The starting design was a 112-residue nanobody modelled against strands and adjoining loops of a beta-1,3-N-acetylglucosaminyltransferase family protein from Macleaya cordata. All structures and binding outcomes described here were computed, not measured.

Target sequence: MASSSCLKIFYTFLLLTILLEGACATTCDLSSLRITQTITTRQVAGKPEYEVNVSNWCACAQSNVRLRCAGFKTVEKIDPAVLKQDNEFCLLLSGKPLKQNADVQFRYASDTPYNFTVASSKIQCN

Starting binder: EVQLVESGGGLVQAGGSLRLSCVASGITIKNNAMAWYRQPPGNERDWVATIGDDSTLYADSVKGRFTVSRDNAKNTLYLQMNSLEPEDTATYYCWDSRGNIWGQGTLVTVSS

Residues were numbered sequentially along each chain, not by an antibody convention. In the binder's CDR2, Thr50 lay against target Ile39, and Leu57 against target Thr41, Arg42 and Gln43. In CDR3, Trp95 covered target Ile39, Tyr50 and Pro113, Ser97 met target Thr38, and Asn100 hydrogen-bonded to target Asn115. From the framework, Tyr37 hydrogen-bonded to target Tyr50 and, with Arg45 and Trp102, engaged the target loop at Thr112 and Pro113. Binder Trp47 rested on target Gln43 and Pro48, while binder Asp46 sat near the like-charged target Asp111. Each mutant was built from and compared with the current lead, initially this design, and every change was in the binder.

With Thr50→Ile, Leu57→Glu and Ser97→Trp, predicted binding weakened sharply. The original residues had contacted the target between Thr38 and Gln43, but the mutant could not be placed reliably. A bulky indole replacing serine or a charge replacing leucine may have disrupted the fit, although the effects were not separable.

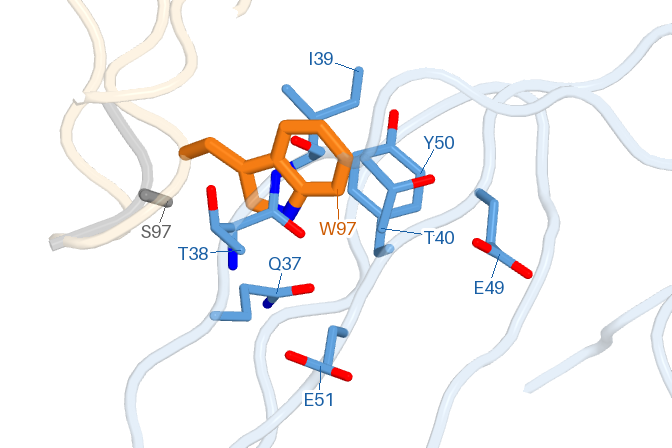
Ser97→Trp superposed on the earlier pose near target Thr38 and Ile39, with the old side chain gray, the new one orange and target residues blue. Only one of the repeated predictions is pictured each time, with dashes for its possible hydrogen bonds; the text counts only contacts that most of the models share.

When Ala35→Leu and Gly52→Pro were made, binding was expected to be much poorer. Binder Ala35 had only grazed target Ile39, and Gly52 had no lasting contact. No dependable complex emerged, perhaps because leucine needed more room or proline constrained the CDR2 backbone.

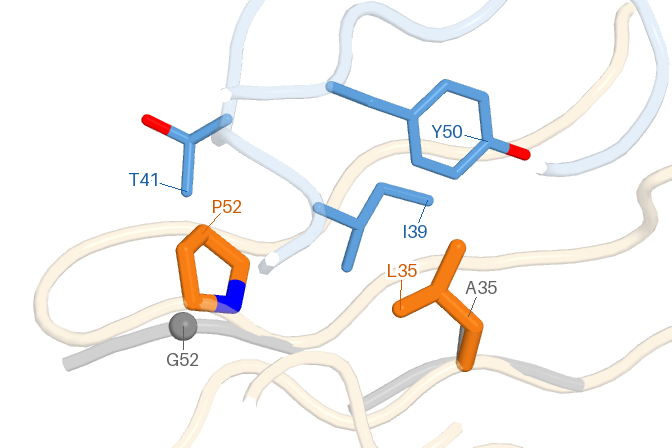
Ala35→Leu and Gly52→Pro superposed on the earlier pose, with target Ile39, Thr41 and Tyr50.

The Leu57→Phe, Ser97→Asp mutant's modelled grip on the target was far looser than before. An aromatic ring replaced the leucine lying along target Thr41 to Gln43, and a carboxylate replaced the hydroxyl beside target Thr38. The binder's position became too uncertain to assign new contacts.

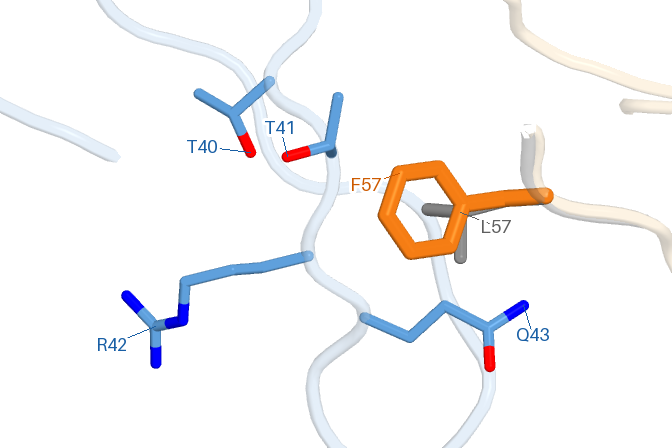
Leu57→Phe superposed on the earlier pose, beside target Thr41, Arg42 and Gln43.

For Leu57→Lys and Ser97→Gly, the predicted consequence for complex formation was a large loss. Again no binding mode could be trusted. Lysine would have brought positive charge to where leucine met target Arg42, while glycine removed the side chain that had touched target Thr38.

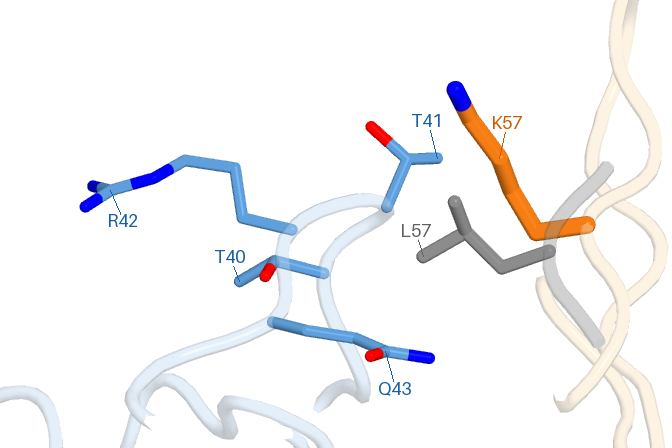
Leu57→Lys with target Thr41, Arg42 and Gln43.

With Leu57→Phe and Ser97→Gly, computed binding weakened. The contacts replacing those at target Thr38 and Thr41 to Gln43 were unresolved. The loss was smaller than in the two preceding mutants, each one residue different, suggesting that in these pairings glycine cost less than aspartate at binder position 97, and phenylalanine less than lysine at 57.

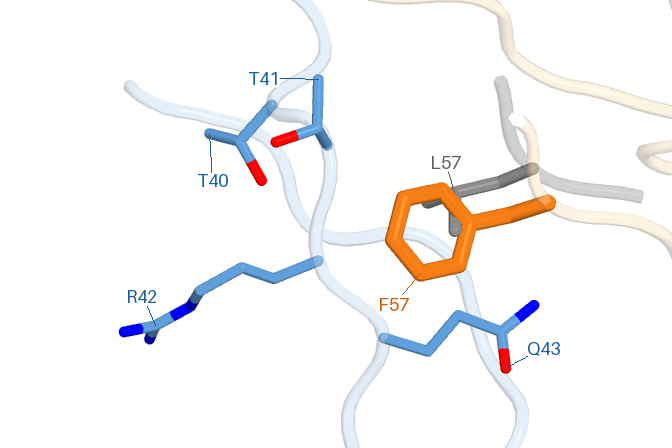
Leu57→Phe with target Thr40 through Gln43.

When Ala33→Gly, Met34→Leu and Leu57→Ser were made, binding was expected to be better. Where leucine had offered only packing, Ser57 hydrogen-bonded to target Gln43 and the backbone of target Thr41, against which it still rested. Binder Ser55 also gained a hydrogen bond to that threonine, whereas Gly33 and Leu34 merely brushed target Ile39. A small hydroxyl plausibly suited this polar stretch, though it was not tested alone. All three changes were carried forward in the current lead.

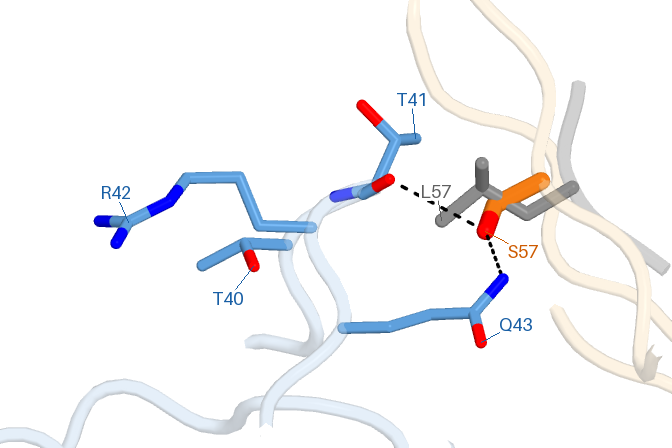
Leu57→Ser with target Thr41, Arg42 and Gln43.

The Tyr58→Asn, Trp95→Val, Ser97→Tyr mutant's predicted hold was much looser than the current lead's. Binder Tyr58 had bonded through its backbone to target Gln43, Trp95 had spanned target Ile39, Tyr50 and Pro113, and Ser97 had met target Thr38 and Ile39. No reliable placement remained. Valine was probably too small for the hydrophobic patch, and tyrosine may have crowded the serine's site.

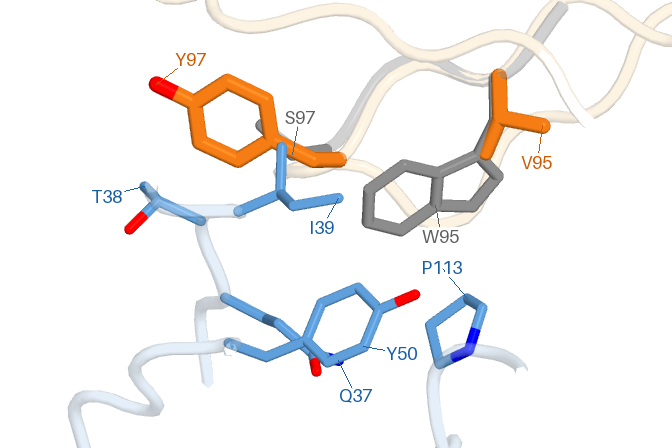
Ser97→Tyr and Trp95→Val superposed on the earlier pose, with target Thr38, Ile39, Tyr50 and Pro113.

For Thr28→Ser and Gly99→Ser, the computed effect on complex formation was a large gain. Neither position touched the target consistently before or after, and the one contact gained was between binder Thr50 and target Thr41. The contacts did not explain so large an effect, although altered loop conformation was a possibility. This mutant became the current lead.

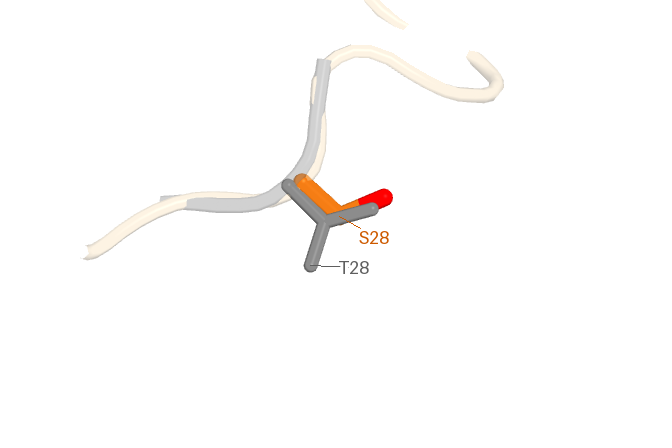
Thr28→Ser, with no target residue near enough to be drawn.

With Thr56→Ile and Ser57→Ile, predicted binding weakened. Ile57 lay against target Thr41 and Arg42 but lacked serine's hydrogen bonds, and both Ile56 and binder Thr50 lost touch with target Thr41. The result was consistent with this polar surface being poorly served by larger hydrophobic side chains.

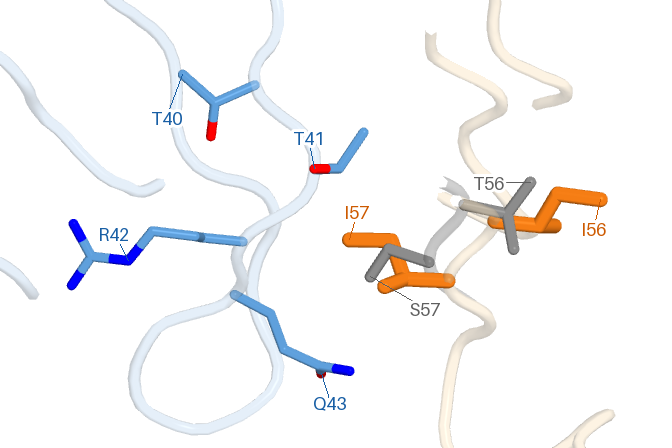
Ser57→Ile and Thr56→Ile with target Thr41, Arg42 and Gln43.

When Gly33→Leu, Trp95→Phe and Asn100→Thr were introduced, binding was predicted to be poorer. Leu33 reached target Gln37, Thr38, Tyr50 and Pro113, Phe95 sat on target Thr112 and Pro113 instead of spanning the hydrophobic patch, and Thr100 lost the hydrogen bond to target Asn115. The binder shifted, its Tyr37 bonding to the backbone of target Asp111 and its Thr50 taking over the bond to target Tyr50. The new contacts apparently did not repay those lost.

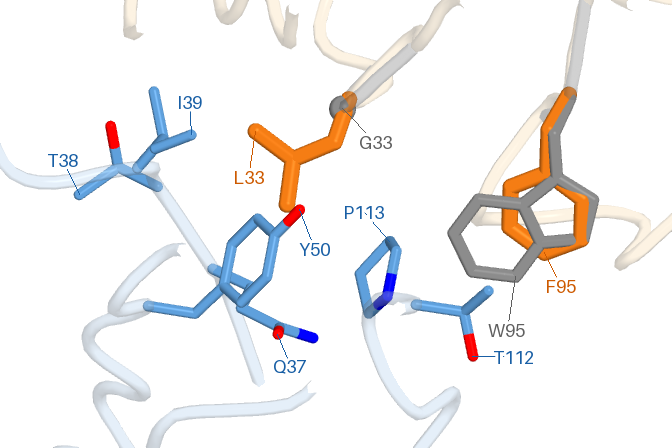
Trp95→Phe and Gly33→Leu near target Ile39, Tyr50 and Pro113, with the earlier binder superposed on the new pose.

The Ser55→Lys, Asn100→Glu mutant's modelled grip was looser than before. Lys55 still touched target Thr41 without hydrogen-bonding to it, and Glu100 traded the bond to target Asn115 for glancing contacts. Binder Thr50 left target Thr41, and a hydrogen bond that the current lead's Ser97 made to the backbone of target Ile39 also disappeared. Longer, charged side chains seemed poor substitutes for the short, neutral ones.

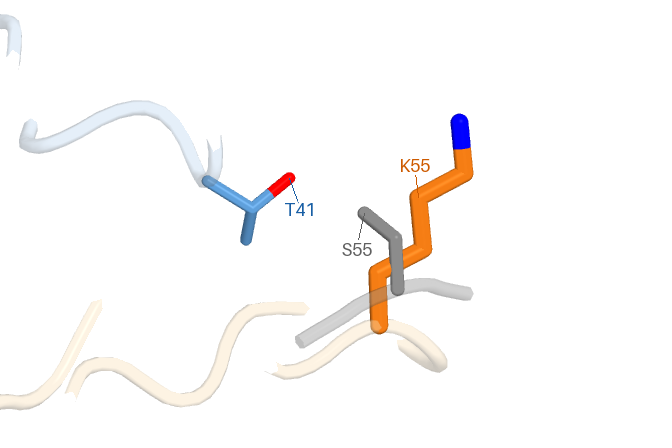
Ser55→Lys beside target Thr41.

For Gly52→Asp and Asn100→Tyr, the predicted consequence was a large loss in complex formation. Asp52, like glycine, only skimmed target Thr41. Tyr100 lay against target Gln37 and hydrogen-bonded there instead of to target Asn115, while binder Ser97 lost both its packing and its backbone bond at target Ile39. The larger ring may have displaced CDR3, though a cost from the aspartate could not be excluded.

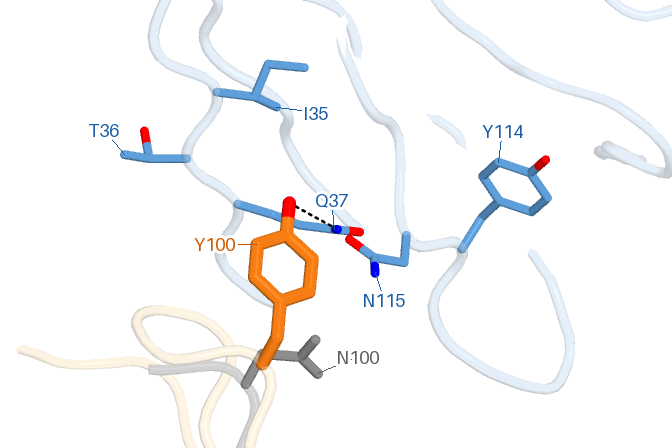
Asn100→Tyr with target Gln37, Tyr114 and Asn115.

With Ser57→Ala and Arg98→Asn, computed binding held about steady. Ala57 stayed against target Thr41 but gave up serine's hydrogen bonds. Asn98, replacing an arginine that had scarcely reached target Gln37, hydrogen-bonded to target Thr38, as did binder Ser97. Either these gains offset the loss or small size mattered more than the hydroxyl at position 57. The current lead was retained.

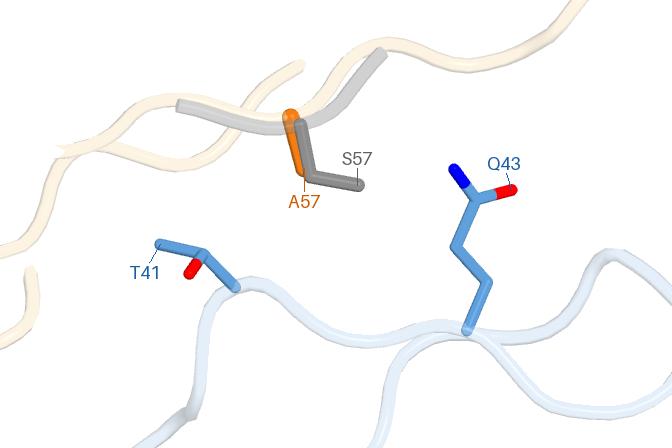
Ser57→Ala with target Thr41 and Gln43.

When Ser57→Asn, Ser97→His and Asn100→Asp were made, binding was expected to be far poorer. The replaced residues had hydrogen-bonded to target Thr41, Gln43, Ile39 and Asn115, and the mutant adopted no well-defined pose. All the replacements were polar, so polarity without matching size and geometry appeared insufficient.

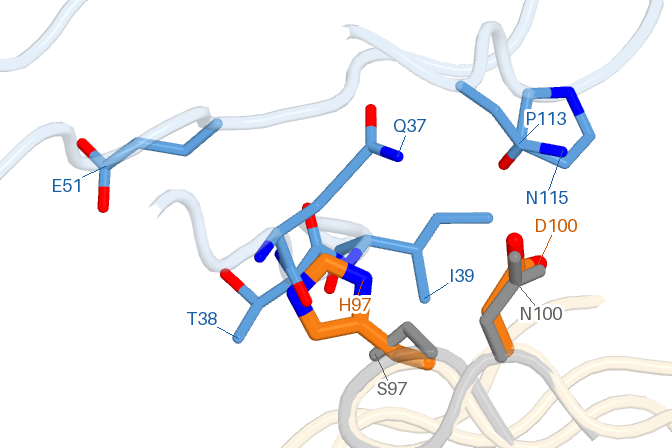
Ser97→His and Asn100→Asp superposed on the earlier pose, with target Thr38, Ile39 and Asn115.

The Asn32→Leu, Gly52→Leu, Ser57→Ala mutant's predicted grip was much looser than before. Position 32 stayed clear of the target, Leu52 brushed target Ile39 to Thr41, and Ala57 again kept only its packing. Target Thr41 also lost its contact with binder Thr50 and its hydrogen bond to binder Ser55. Because Ala57 had been tolerated alongside Asn98, the leucines were plausible causes, although the compensating bonds to target Thr38 were also absent here.

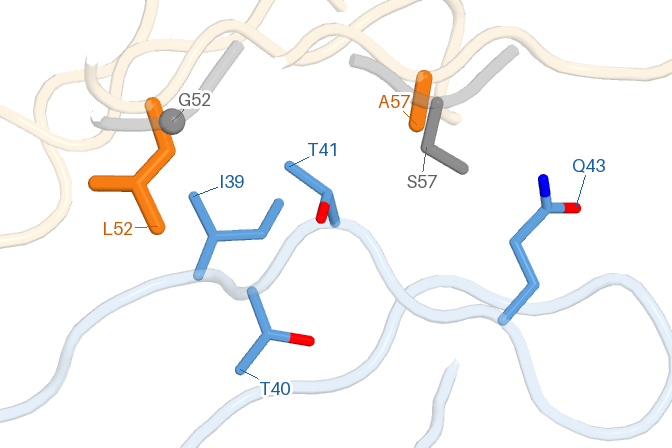
Ser57→Ala and Gly52→Leu with target Ile39, Thr41 and Gln43.

For Gly52→Arg and Ser55→Gly, modelling indicated essentially no difference in complex formation. Arg52 extended across target Thr40 and Thr41 and hydrogen-bonded to target Thr38 and the Ile39 backbone, while Gly55 forfeited the bond to target Thr41. Binder Ser97 left target Ile39 and bonded to target Thr38, and binder Thr50 parted from target Thr41. Gains and losses seemed to cancel, and neither change was kept.

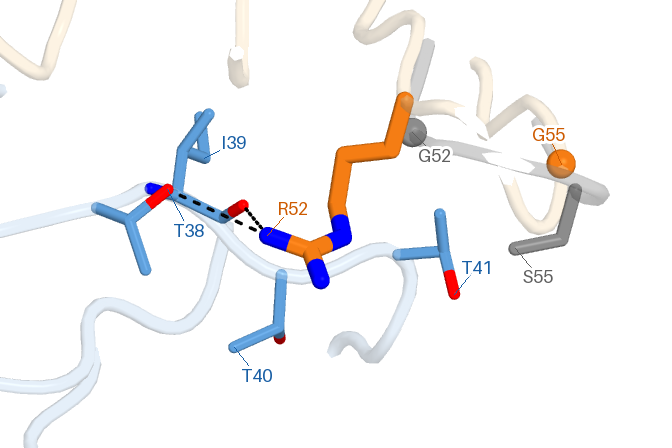
Gly52→Arg and Ser55→Gly with target Thr38 through Thr41.

With Gly33→Val, Ser57→Glu and Ser97→His, predicted binding fell steeply. Three small residues facing target Thr38, Ile39, Thr41 and Gln43 were enlarged together, and the complex could no longer be modelled with confidence. Crowding and loss of the serine hydrogen bonds were both possible explanations.

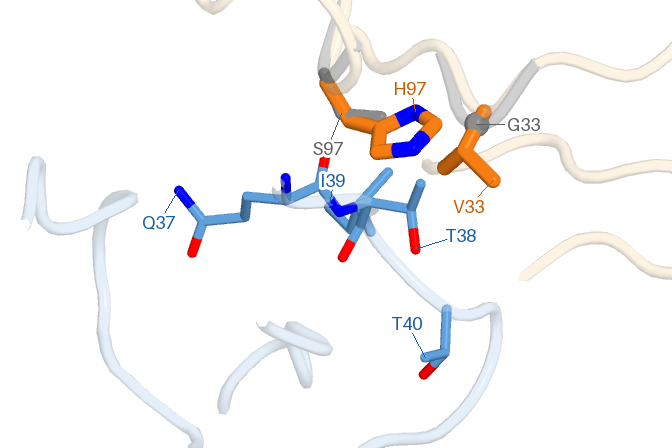
Ser97→His and Gly33→Val superposed on the earlier pose, with target Gln37 through Thr40.

When Gly33→Phe, Trp95→Phe and Asn100→Thr were introduced, binding was expected to be much poorer. Phe33 took over the tryptophan's partners, target Ile39, Tyr50 and Pro113, while Phe95 lay on target Thr112 and Pro113 and Thr100 made no stable contact. The binder shifted, and its Tyr37 abandoned target Tyr50, Thr112 and Pro113 for target Asp111. This mutant differed from the earlier Leu33 mutant only at that position, suggesting that the larger ring deepened the loss.

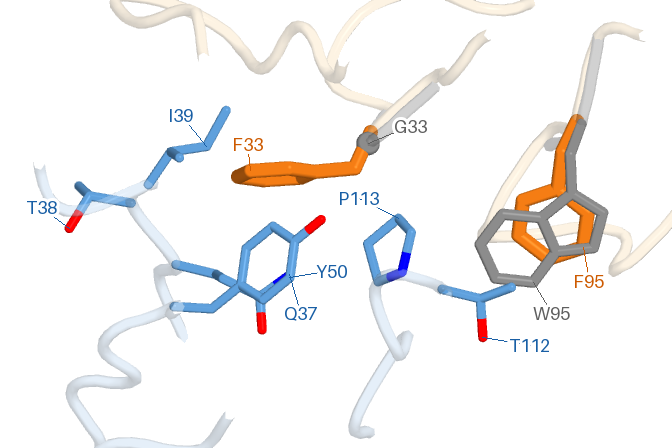
Gly33→Phe and Trp95→Phe near target Ile39, Tyr50 and Pro113, with the earlier binder superposed on the new pose.

The Thr50→Lys, Ser55→Gly mutant's computed hold was far looser than before. Binder Thr50 had nestled against target Ile39 and Thr41, and Ser55 had bonded to the latter, but the mutant found no convincing placement. Since Gly55 had been tolerated alongside Arg52, a long, charged lysine beside the target's isoleucine was the likelier cause, though it was not isolated.

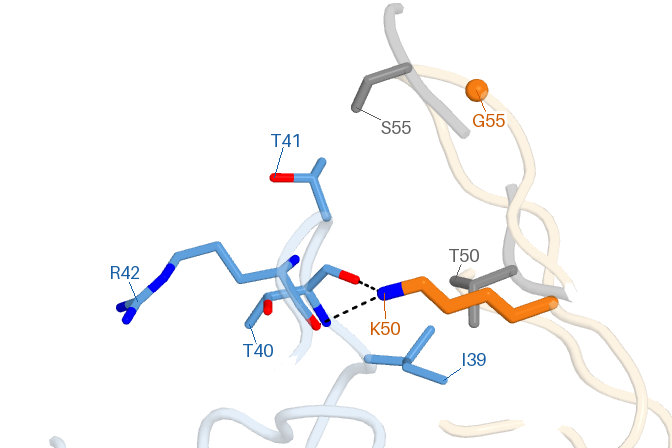
Thr50→Lys and Ser55→Gly superposed on the earlier pose, with target Ile39 through Arg42.

The best design overall carried Thr28→Ser, Ala33→Gly, Met34→Leu, Leu57→Ser and Gly99→Ser. It was predicted to bind far better than the starting design, and its interface was modelled with confidence.

Final binder: EVQLVESGGGLVQAGGSLRLSCVASGISIKNNGLAWYRQPPGNERDWVATIGDDSTSYADSVKGRFTVSRDNAKNTLYLQMNSLEPEDTATYYCWDSRSNIWGQGTLVTVSS

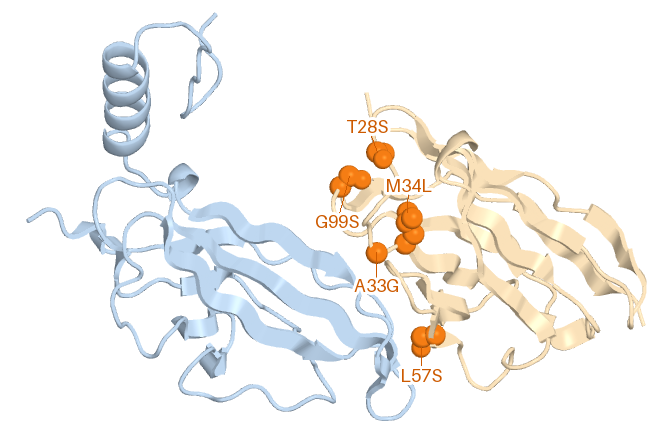
The whole final complex, with the target pale blue, the binder pale orange and side chains differing from the start shown as orange spheres.

Taken together, the predictions favored an aromatic core bordered by small, neutral hydrogen-bonding residues. The core comprised binder Trp95 across target Ile39, Tyr50 and Pro113, Tyr37 bonded to target Tyr50, Trp102 on target Pro113, and Trp47 on target Gln43 and Pro48, although the three framework residues were never varied. Along the target's polar Thr41 to Gln43 stretch, the favored binder offered Thr50, Ser55, the Tyr58 backbone and a small residue at 57, preferably serine. In CDR3, it offered Ser97 to the target's Ile39 backbone and Asn100 to target Asn115. Every mutant altering binder position 95, 97 or 100 fared worse, though always with other changes present. Binder Ser28 and Ser99 were favored as a pair despite making no steady contact.

The predictions argued against bulk at binder position 33 combined with a smaller residue at 95, and against combinations placing large or charged side chains at 50, 57 or 97. Size and charge were not excluded everywhere, since arginine was tolerated at 52, where it formed hydrogen bonds of its own. New contacts, however, brought no predicted benefit when they displaced the existing ones at target Ile39, Tyr50 or Asn115.